Mutational analysis of a minibinder against an Agaricales profilin

The starting design was a 72-residue minibinder that rested its second and third helices on a surface formed largely by the strands of its target, a profilin from Agaricales. Every structure and every effect on binding described here was computed rather than measured.

Target sequence: MALDGWRAHLPGLLADSKGNRVATKAAILVVQGEHIWVVSSDGYNLSTDEQKAIVAGLSNPDHVQATGIRADGKKFLTIRAEPERIYGKKQADGIIIVKTVQTVIVVEYAAPVQAAEATVHVERYAQDHLISKGY

Starting design: SLSRREREAVFYRELDRLAPGVSQAEADELWAQFDDIIRSFGLEGEPAASTERLMKYFIAENLELDPAVVNQ

The two are predicted to dock like this:
Amino acid sequence: MALDGWRAHLPGLLADSKGNRVATKAAILVVQGEHIWVVSSDGYNLSTDEQKAIVAGLSNPDHVQATGIRADGKKFLTIRAEPERIYGKKQADGIIIVKTVQTVIVVEYAAPVQAAEATVHVERYAQDHLISKGY
Amino acid sequence: SLSRREREAVFYRELDRLAPGVSQAEADELWAQFDDIIRSFGLEGEPAASTERLMKYFIAENLELDPAVVNQ
Repeated sequence: MALDGWRAHLPGLLADSKGNRVATKAAILVVQGEHIWVVSSDGYNLSTDEQKAIVAGLSNPDHVQATGIRADGKKFLTIRAEPERIYGKKQADGIIIVKTVQTVIVVEYAAPVQAAEATVHVERYAQDHLISKGY
Repeated sequence: SLSRREREAVFYRELDRLAPGVSQAEADELWAQFDDIIRSFGLEGEPAASTERLMKYFIAENLELDPAVVNQ
């Protein structure tokens, strides 16, 4: 899938099928060996170090539990970390990281959107539009 | 797992131990935020040790303490 194909998923991560926004920022990290290609929503800037740490955190959940998650210059407390997902919080704001077959999805939400609402949306989108299709 | 009342008691005890100068108002606000995290992420059934570890990381992060305090 070319980068434009990955970028086409960003609107669906940010809003539900009715067009209600459930997130403020989204990125897709396409992982190919040691290289990470990123597509991101406007104004969302993950540094190279942040991208590497996010991907590494899925392979070392206990470490990311202790260090937290850095994204776009912000630090989130790791609430849950597993090989397939990491959830983080910074006060009312939150971050959702979900591994697919070929990518790592990174989504931030903010009040008044609740953690459960954003998390269910992102996990369902990843499953239905990417994982189930081998992406 | 800890009941909500048990989580509350442990939270205030750990907060007082880690940060004895915190006002009651700040302590109550931190508890409300932590309680919201537990509820919002469905963590009520987690092992007590896991909940206490998260609680200490939460306190350390919000009060800018060295994360090493989690292991004390």

From helix 2 of the binder, I37 packed against target I79 and K89, while F41 sat among target I79, Y87, K89 and A115. From helix 3, L54 met target I79, Y57 met target A66, and F58 lay on target L77. Binder E61 leaned on target K75 and formed a salt bridge with it. All mutations were made in the binder, and each candidate was compared with the incumbent, the best design up to that point.

1. F41M had a strongly negative predicted effect. The phenylalanine had lain among target I79, Y87, K89 and A115, and with methionine the binder could not be placed reliably. Methionine is hydrophobic but flexible, so the site may need the broad, rigid face of a ring.

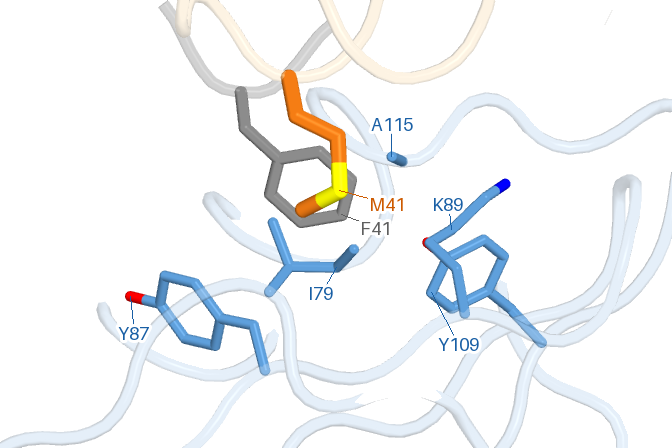
F41M near target I79, Y87, K89 and A115, with the old side chain in gray, the new one in orange and target residues in blue. Each close-up shows one of several predicted models, with close polar atoms joined by dashes; the discussion ignores those that don't recur across predictions.

2. With L54E+F58D, the modelled interface deteriorated sharply. Two acids replaced the side chains that had covered target I79 and L77, and no dependable binding mode emerged. Burying charge against these hydrophobic residues was probably costly, although the share of each mutation could not be separated.

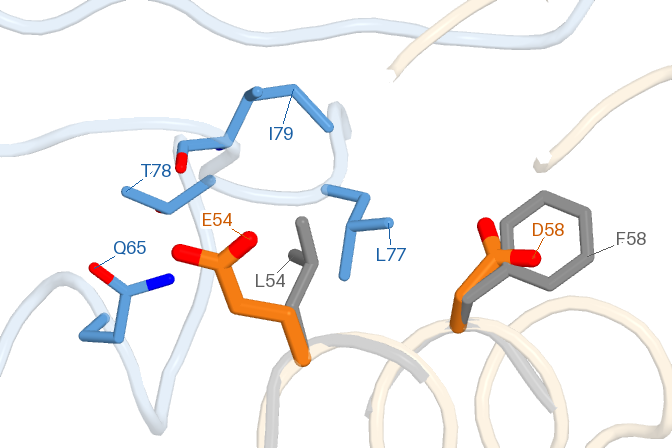
L54E+F58D, superimposed on the earlier design's pose, with target Q65, L77, T78 and I79.

3. The predicted effect of I37D was large and negative. Isoleucine had packed against target I79 and K89, whereas aspartate left the binder's position uncertain. An acid might in principle pair with that lysine, but the result suggested that nonpolar packing mattered more here.

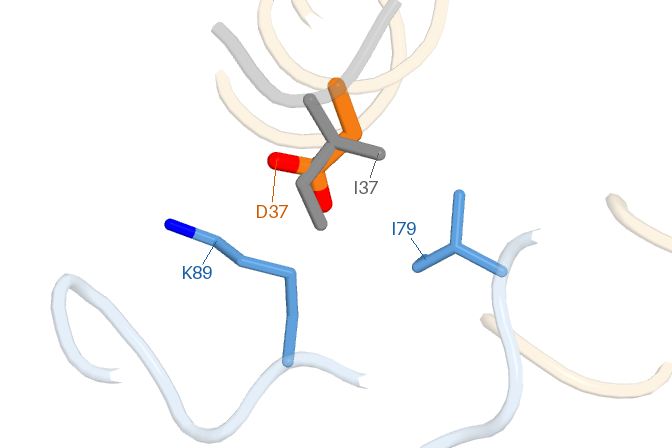
I37D beside target I79 and K89.

4. Y57L left the modelled interface about as good as before, and the starting design remained the incumbent. Tyrosine had rested on target A66, while leucine only grazed target Q65, A66 and L77. The ring therefore seemed to contribute little.

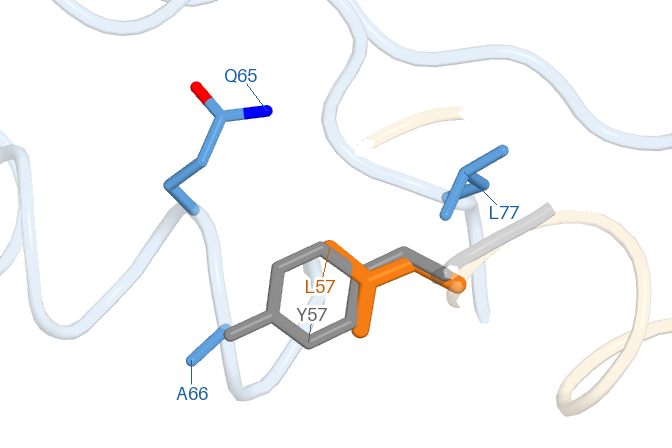
Y57L with target Q65, A66 and L77.

5. L54M caused a steep deterioration of the modelled interface. Leucine had contacted target I79, and the methionine variant had no trustworthy placement. Since both residues are hydrophobic, the branched shape of leucine may have mattered, either against the target or within the binder.

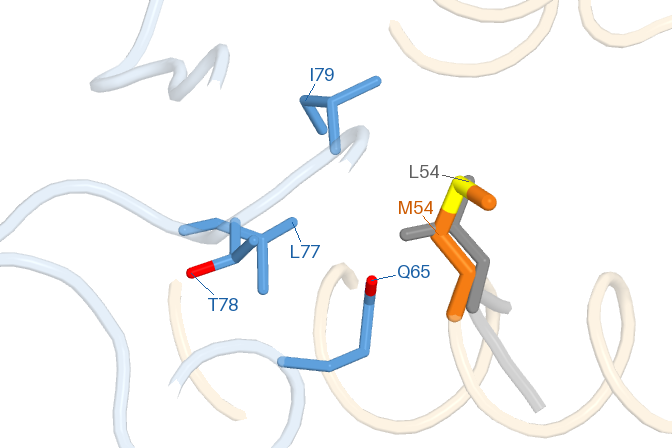
L54M near target Q65, L77, T78 and I79.

6. For E52R, the predicted effect was neutral, and the mutation was not kept. Neither residue at this helix 3 position made a lasting contact with the target, which probably explained why a reversal of charge was tolerated.

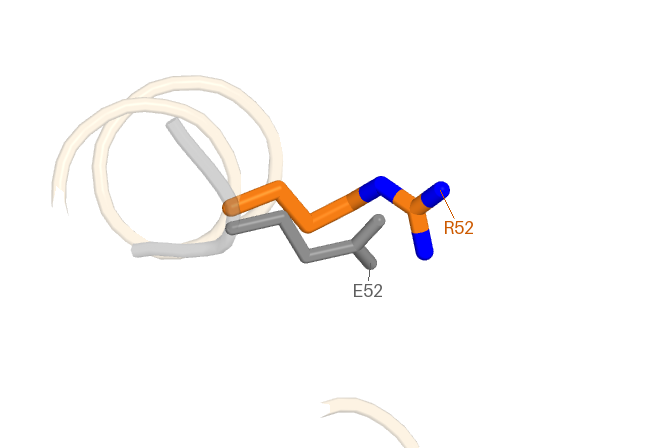
E52R, with no target residue near enough to be drawn.

7. F41L produced a strongly negative predicted effect. The contacts of the ring with target I79, Y87, K89 and A115 gave way to an ill-defined complex. As with methionine, hydrophobicity alone appeared insufficient to replace the size and flatness of phenylalanine.

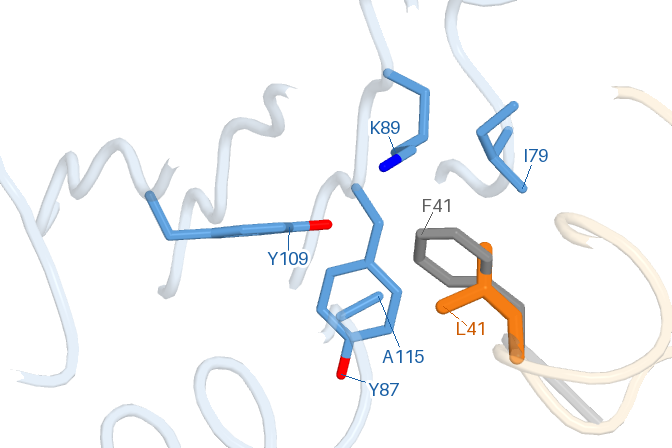
F41L, overlaid on the earlier design's pose, among target I79, Y87, K89 and A115.

8. Under Y57K, the modelled interface deteriorated. Lysine exchanged the packing on target A66 for a hydrogen bond to the backbone of target Q65 and contact with target L77, while binder L54 shifted from target I79 to L77. The new bond may not have repaid the cost of confining a flexible, charged side chain, but the contacts alone did not explain the decline.

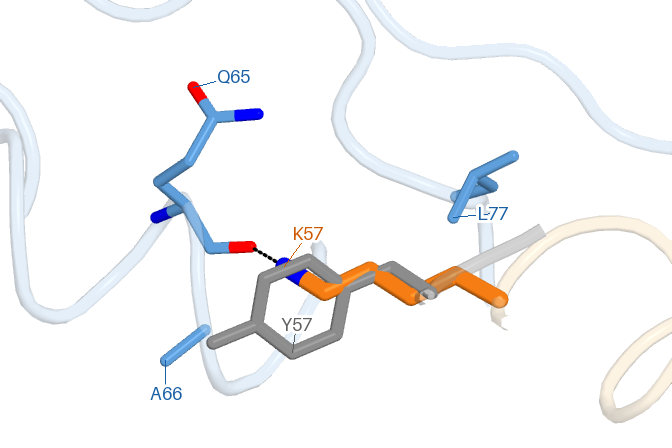
Y57K alongside target Q65, A66 and L77.

9. L54E+E61M had a large negative predicted effect. The pair removed both the leucine on target I79 and the salt bridge to target K75, leaving no credible pose. An acid at a hydrophobic contact was a plausible cause, as in candidate 2, but neither mutation was tested alone.

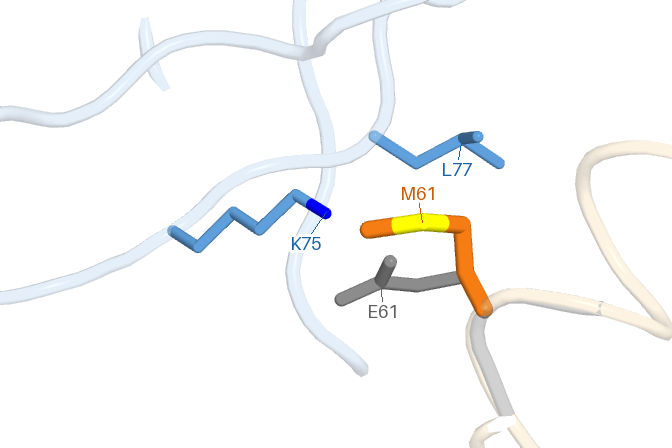
E61M, superimposed on the earlier design's pose, near target K75 and L77.

10. With F41L+F58R, the modelled interface deteriorated severely. The binder lost one ring from the site around target I79 and Y87 and another from target L77, and its placement became unreliable. Because F41L had been very damaging by itself, little could be concluded about the arginine.

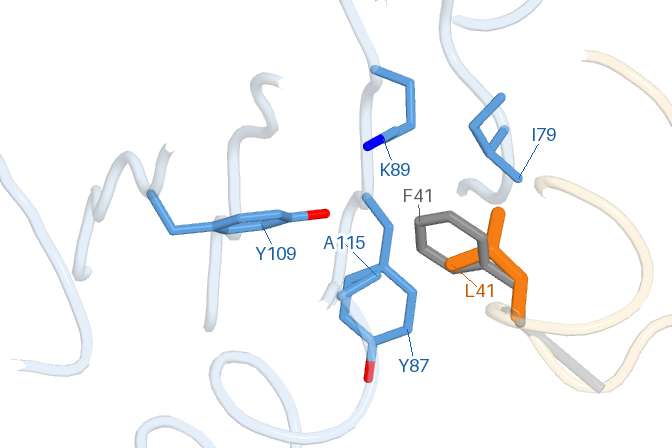
F41L, laid over the earlier design's pose, with target I79, Y87, K89 and A115.

11. The predicted effect of L54F+E61R was strongly negative. No well-defined pose replaced the one in which these positions had met target I79 and K75. Phenylalanine may have crowded the space that leucine occupied, and arginine may have been repelled by the target lysine; either or both could have been responsible.

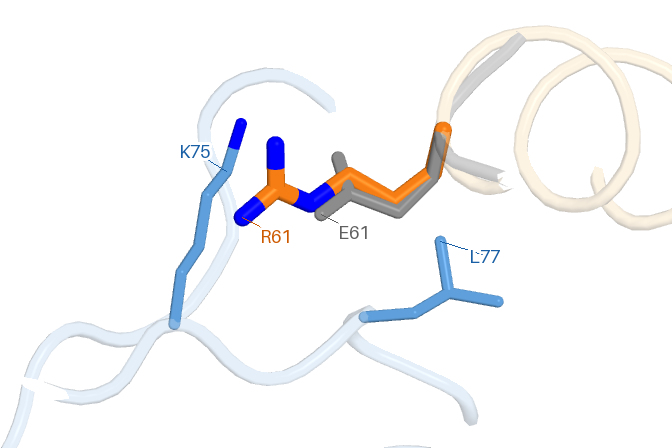
E61R, overlaid on the earlier design's pose, beside target K75 and L77.

12. E61F improved the modelled interface, and this candidate became the incumbent. The salt bridge to target K75 was lost, but phenylalanine still packed against that residue and also reached target F76 and L77. Covering this stretch of strand, presumably including the hydrocarbon stem of the lysine, seemed to be worth more than pairing with its charge.

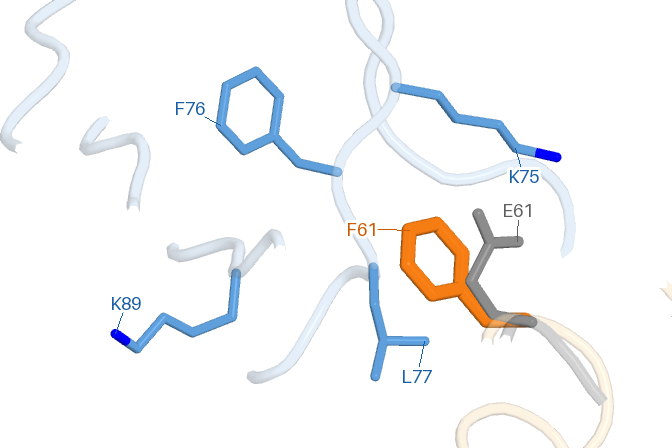
E61F with target K75, F76, L77 and K89.

13. Adding Q33W made no appreciable difference to the predicted binding, so the incumbent stayed. Glutamine had made no persistent contact, whereas tryptophan reached from helix 2 to the target loop residues Q91 and A92. Extra contact with this loop apparently offered little by itself.

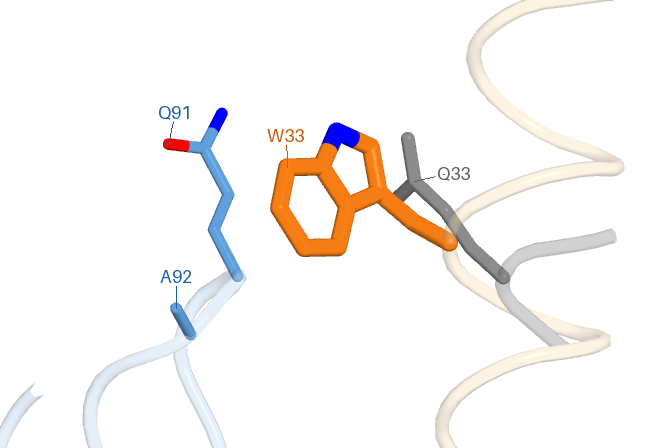
Q33W next to target Q91 and A92.

14. F41N+Y57F made the modelled interface deteriorate greatly. In the incumbent, F41 had occupied its site around target I79 and Y87, and Y57 had touched target Q65 and A66; the variant could not be positioned with confidence. The small, polar asparagine was the likelier cause, given the sensitivity of position 41 and the tolerance of Y57L, although neither mutation was isolated.

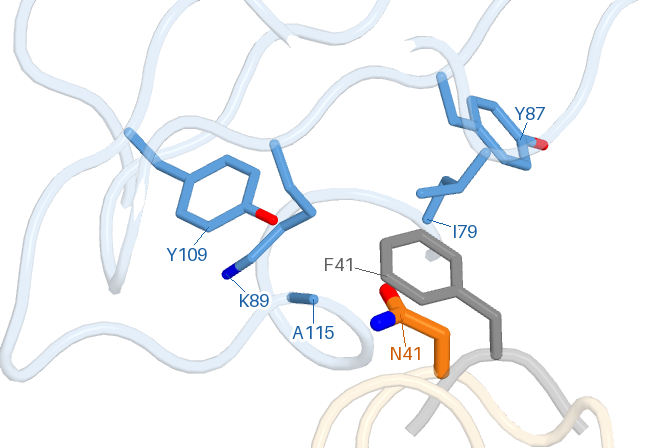
F41N among target I79, Y87, K89, Y109 and A115.

15. For F61W, the predicted effect was strongly negative. Tryptophan retained the contacts with target K75, F76 and L77 and added one with target G68, so lost contacts did not account for the outcome. The larger ring may have fitted awkwardly despite touching more of the target.

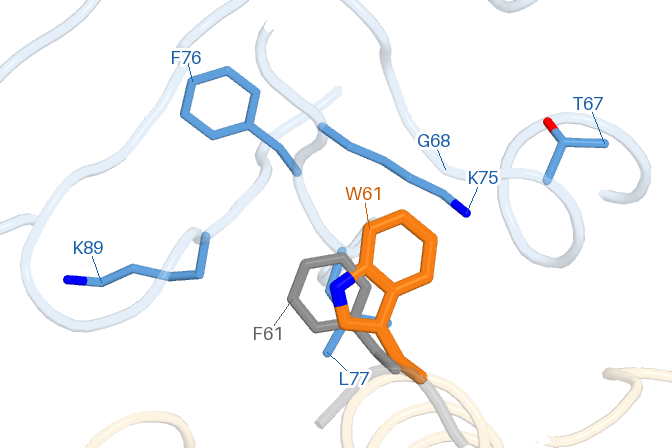
F61W near target G68, K75, F76 and L77.

16. With Q33W+Y57R, the modelled interface improved greatly, and both mutations joined E61F in a new incumbent. Where tyrosine had packed on target Q65 and A66, arginine hydrogen-bonded to the backbones of target Q65 and T78 and to the Q65 side chain, and lay against target L77. Binder position 33, previously free, now touched target Q91. Elsewhere, binder D36 gained a salt bridge with target K89, and binder L54 lost its contact with target I79. Since Q33W alone had been neutral, the arginine probably drove the gain, perhaps with help from the tryptophan. Its broad guanidinium group can span several acceptors, which may explain the contrast with lysine, tested on an earlier background.

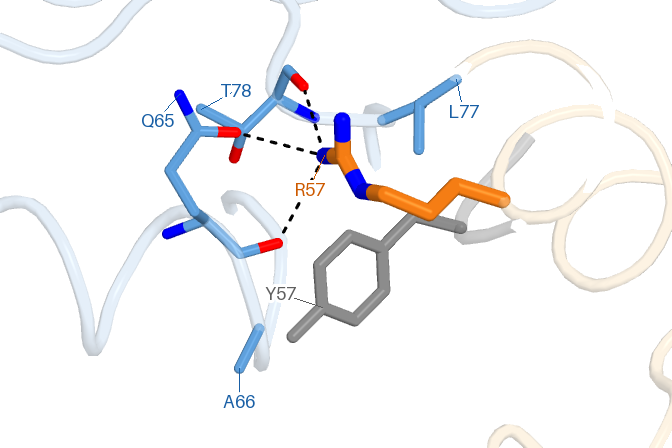
Y57R with target Q65, A66, L77 and T78.

17. R57S had a large negative predicted effect and was not retained. Serine lost the hydrogen bonds to target Q65 and T78 and merely brushed target L77, presumably because it was too short. With binder W33 still present, this result supported a central role for the arginine.

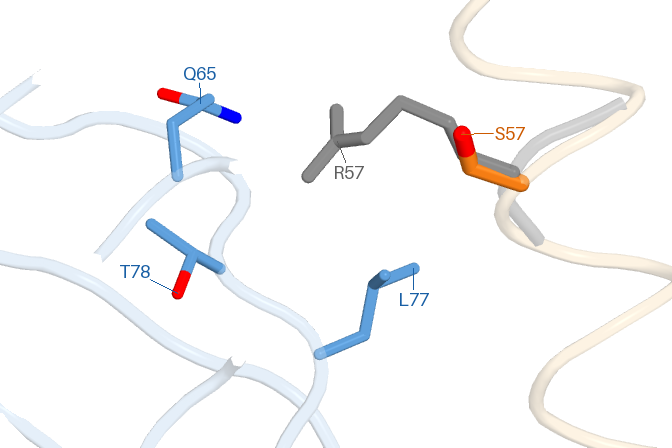
R57S beside target Q65, L77 and T78.

The best design overall was candidate 16, which carried Q33W+Y57R+E61F. Its interface was modelled with confidence, and its predicted binding was far better than that of the starting design.

Final design: SLSRREREAVFYRELDRLAPGVSQAEADELWAWFDDIIRSFGLEGEPAASTERLMKRFIAFNLELDPAVVNQ

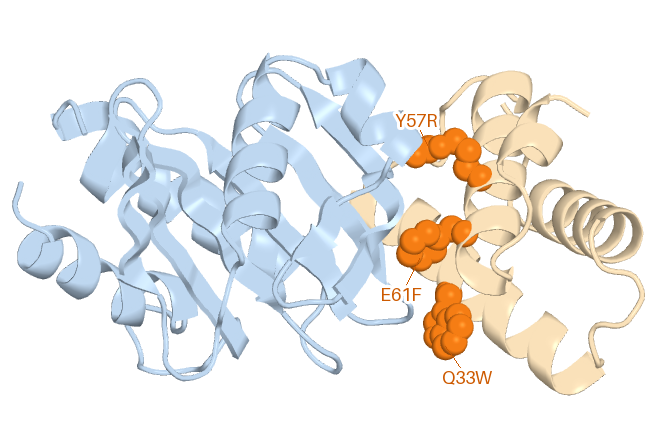
The whole final complex, with the target in pale blue, the binder in pale orange and the side chains of Q33W+Y57R+E61F as orange spheres.

Taken together, the predictions favored a hydrophobic core over target L77 and I79, flanked by specific polar contacts. On binder helix 2, they favored phenylalanine at position 41, among target I79, Y87, K89 and A115, and a nonpolar isoleucine at 37. On helix 3, they favored phenylalanine at 61 against target K75, F76 and L77, and arginine at 57 to hydrogen-bond with target Q65 and T78. Binder F58 on target L77 and binder D36 on target K89 also belonged to the interface, though neither was mutated alone, and binder W33 showed no independent benefit. Leucine remained the safest choice at 54, since every candidate that replaced it fared far worse, even though its target contact was absent from the final model.

The predictions disfavored non-aromatic replacements for binder F41, acids facing the hydrophobic core, tryptophan at 61, and lysine or serine at 57. Additional contacts did not reliably help: this surface appeared to favor side chains of a particular shape and reach over those that were merely larger or chemically similar.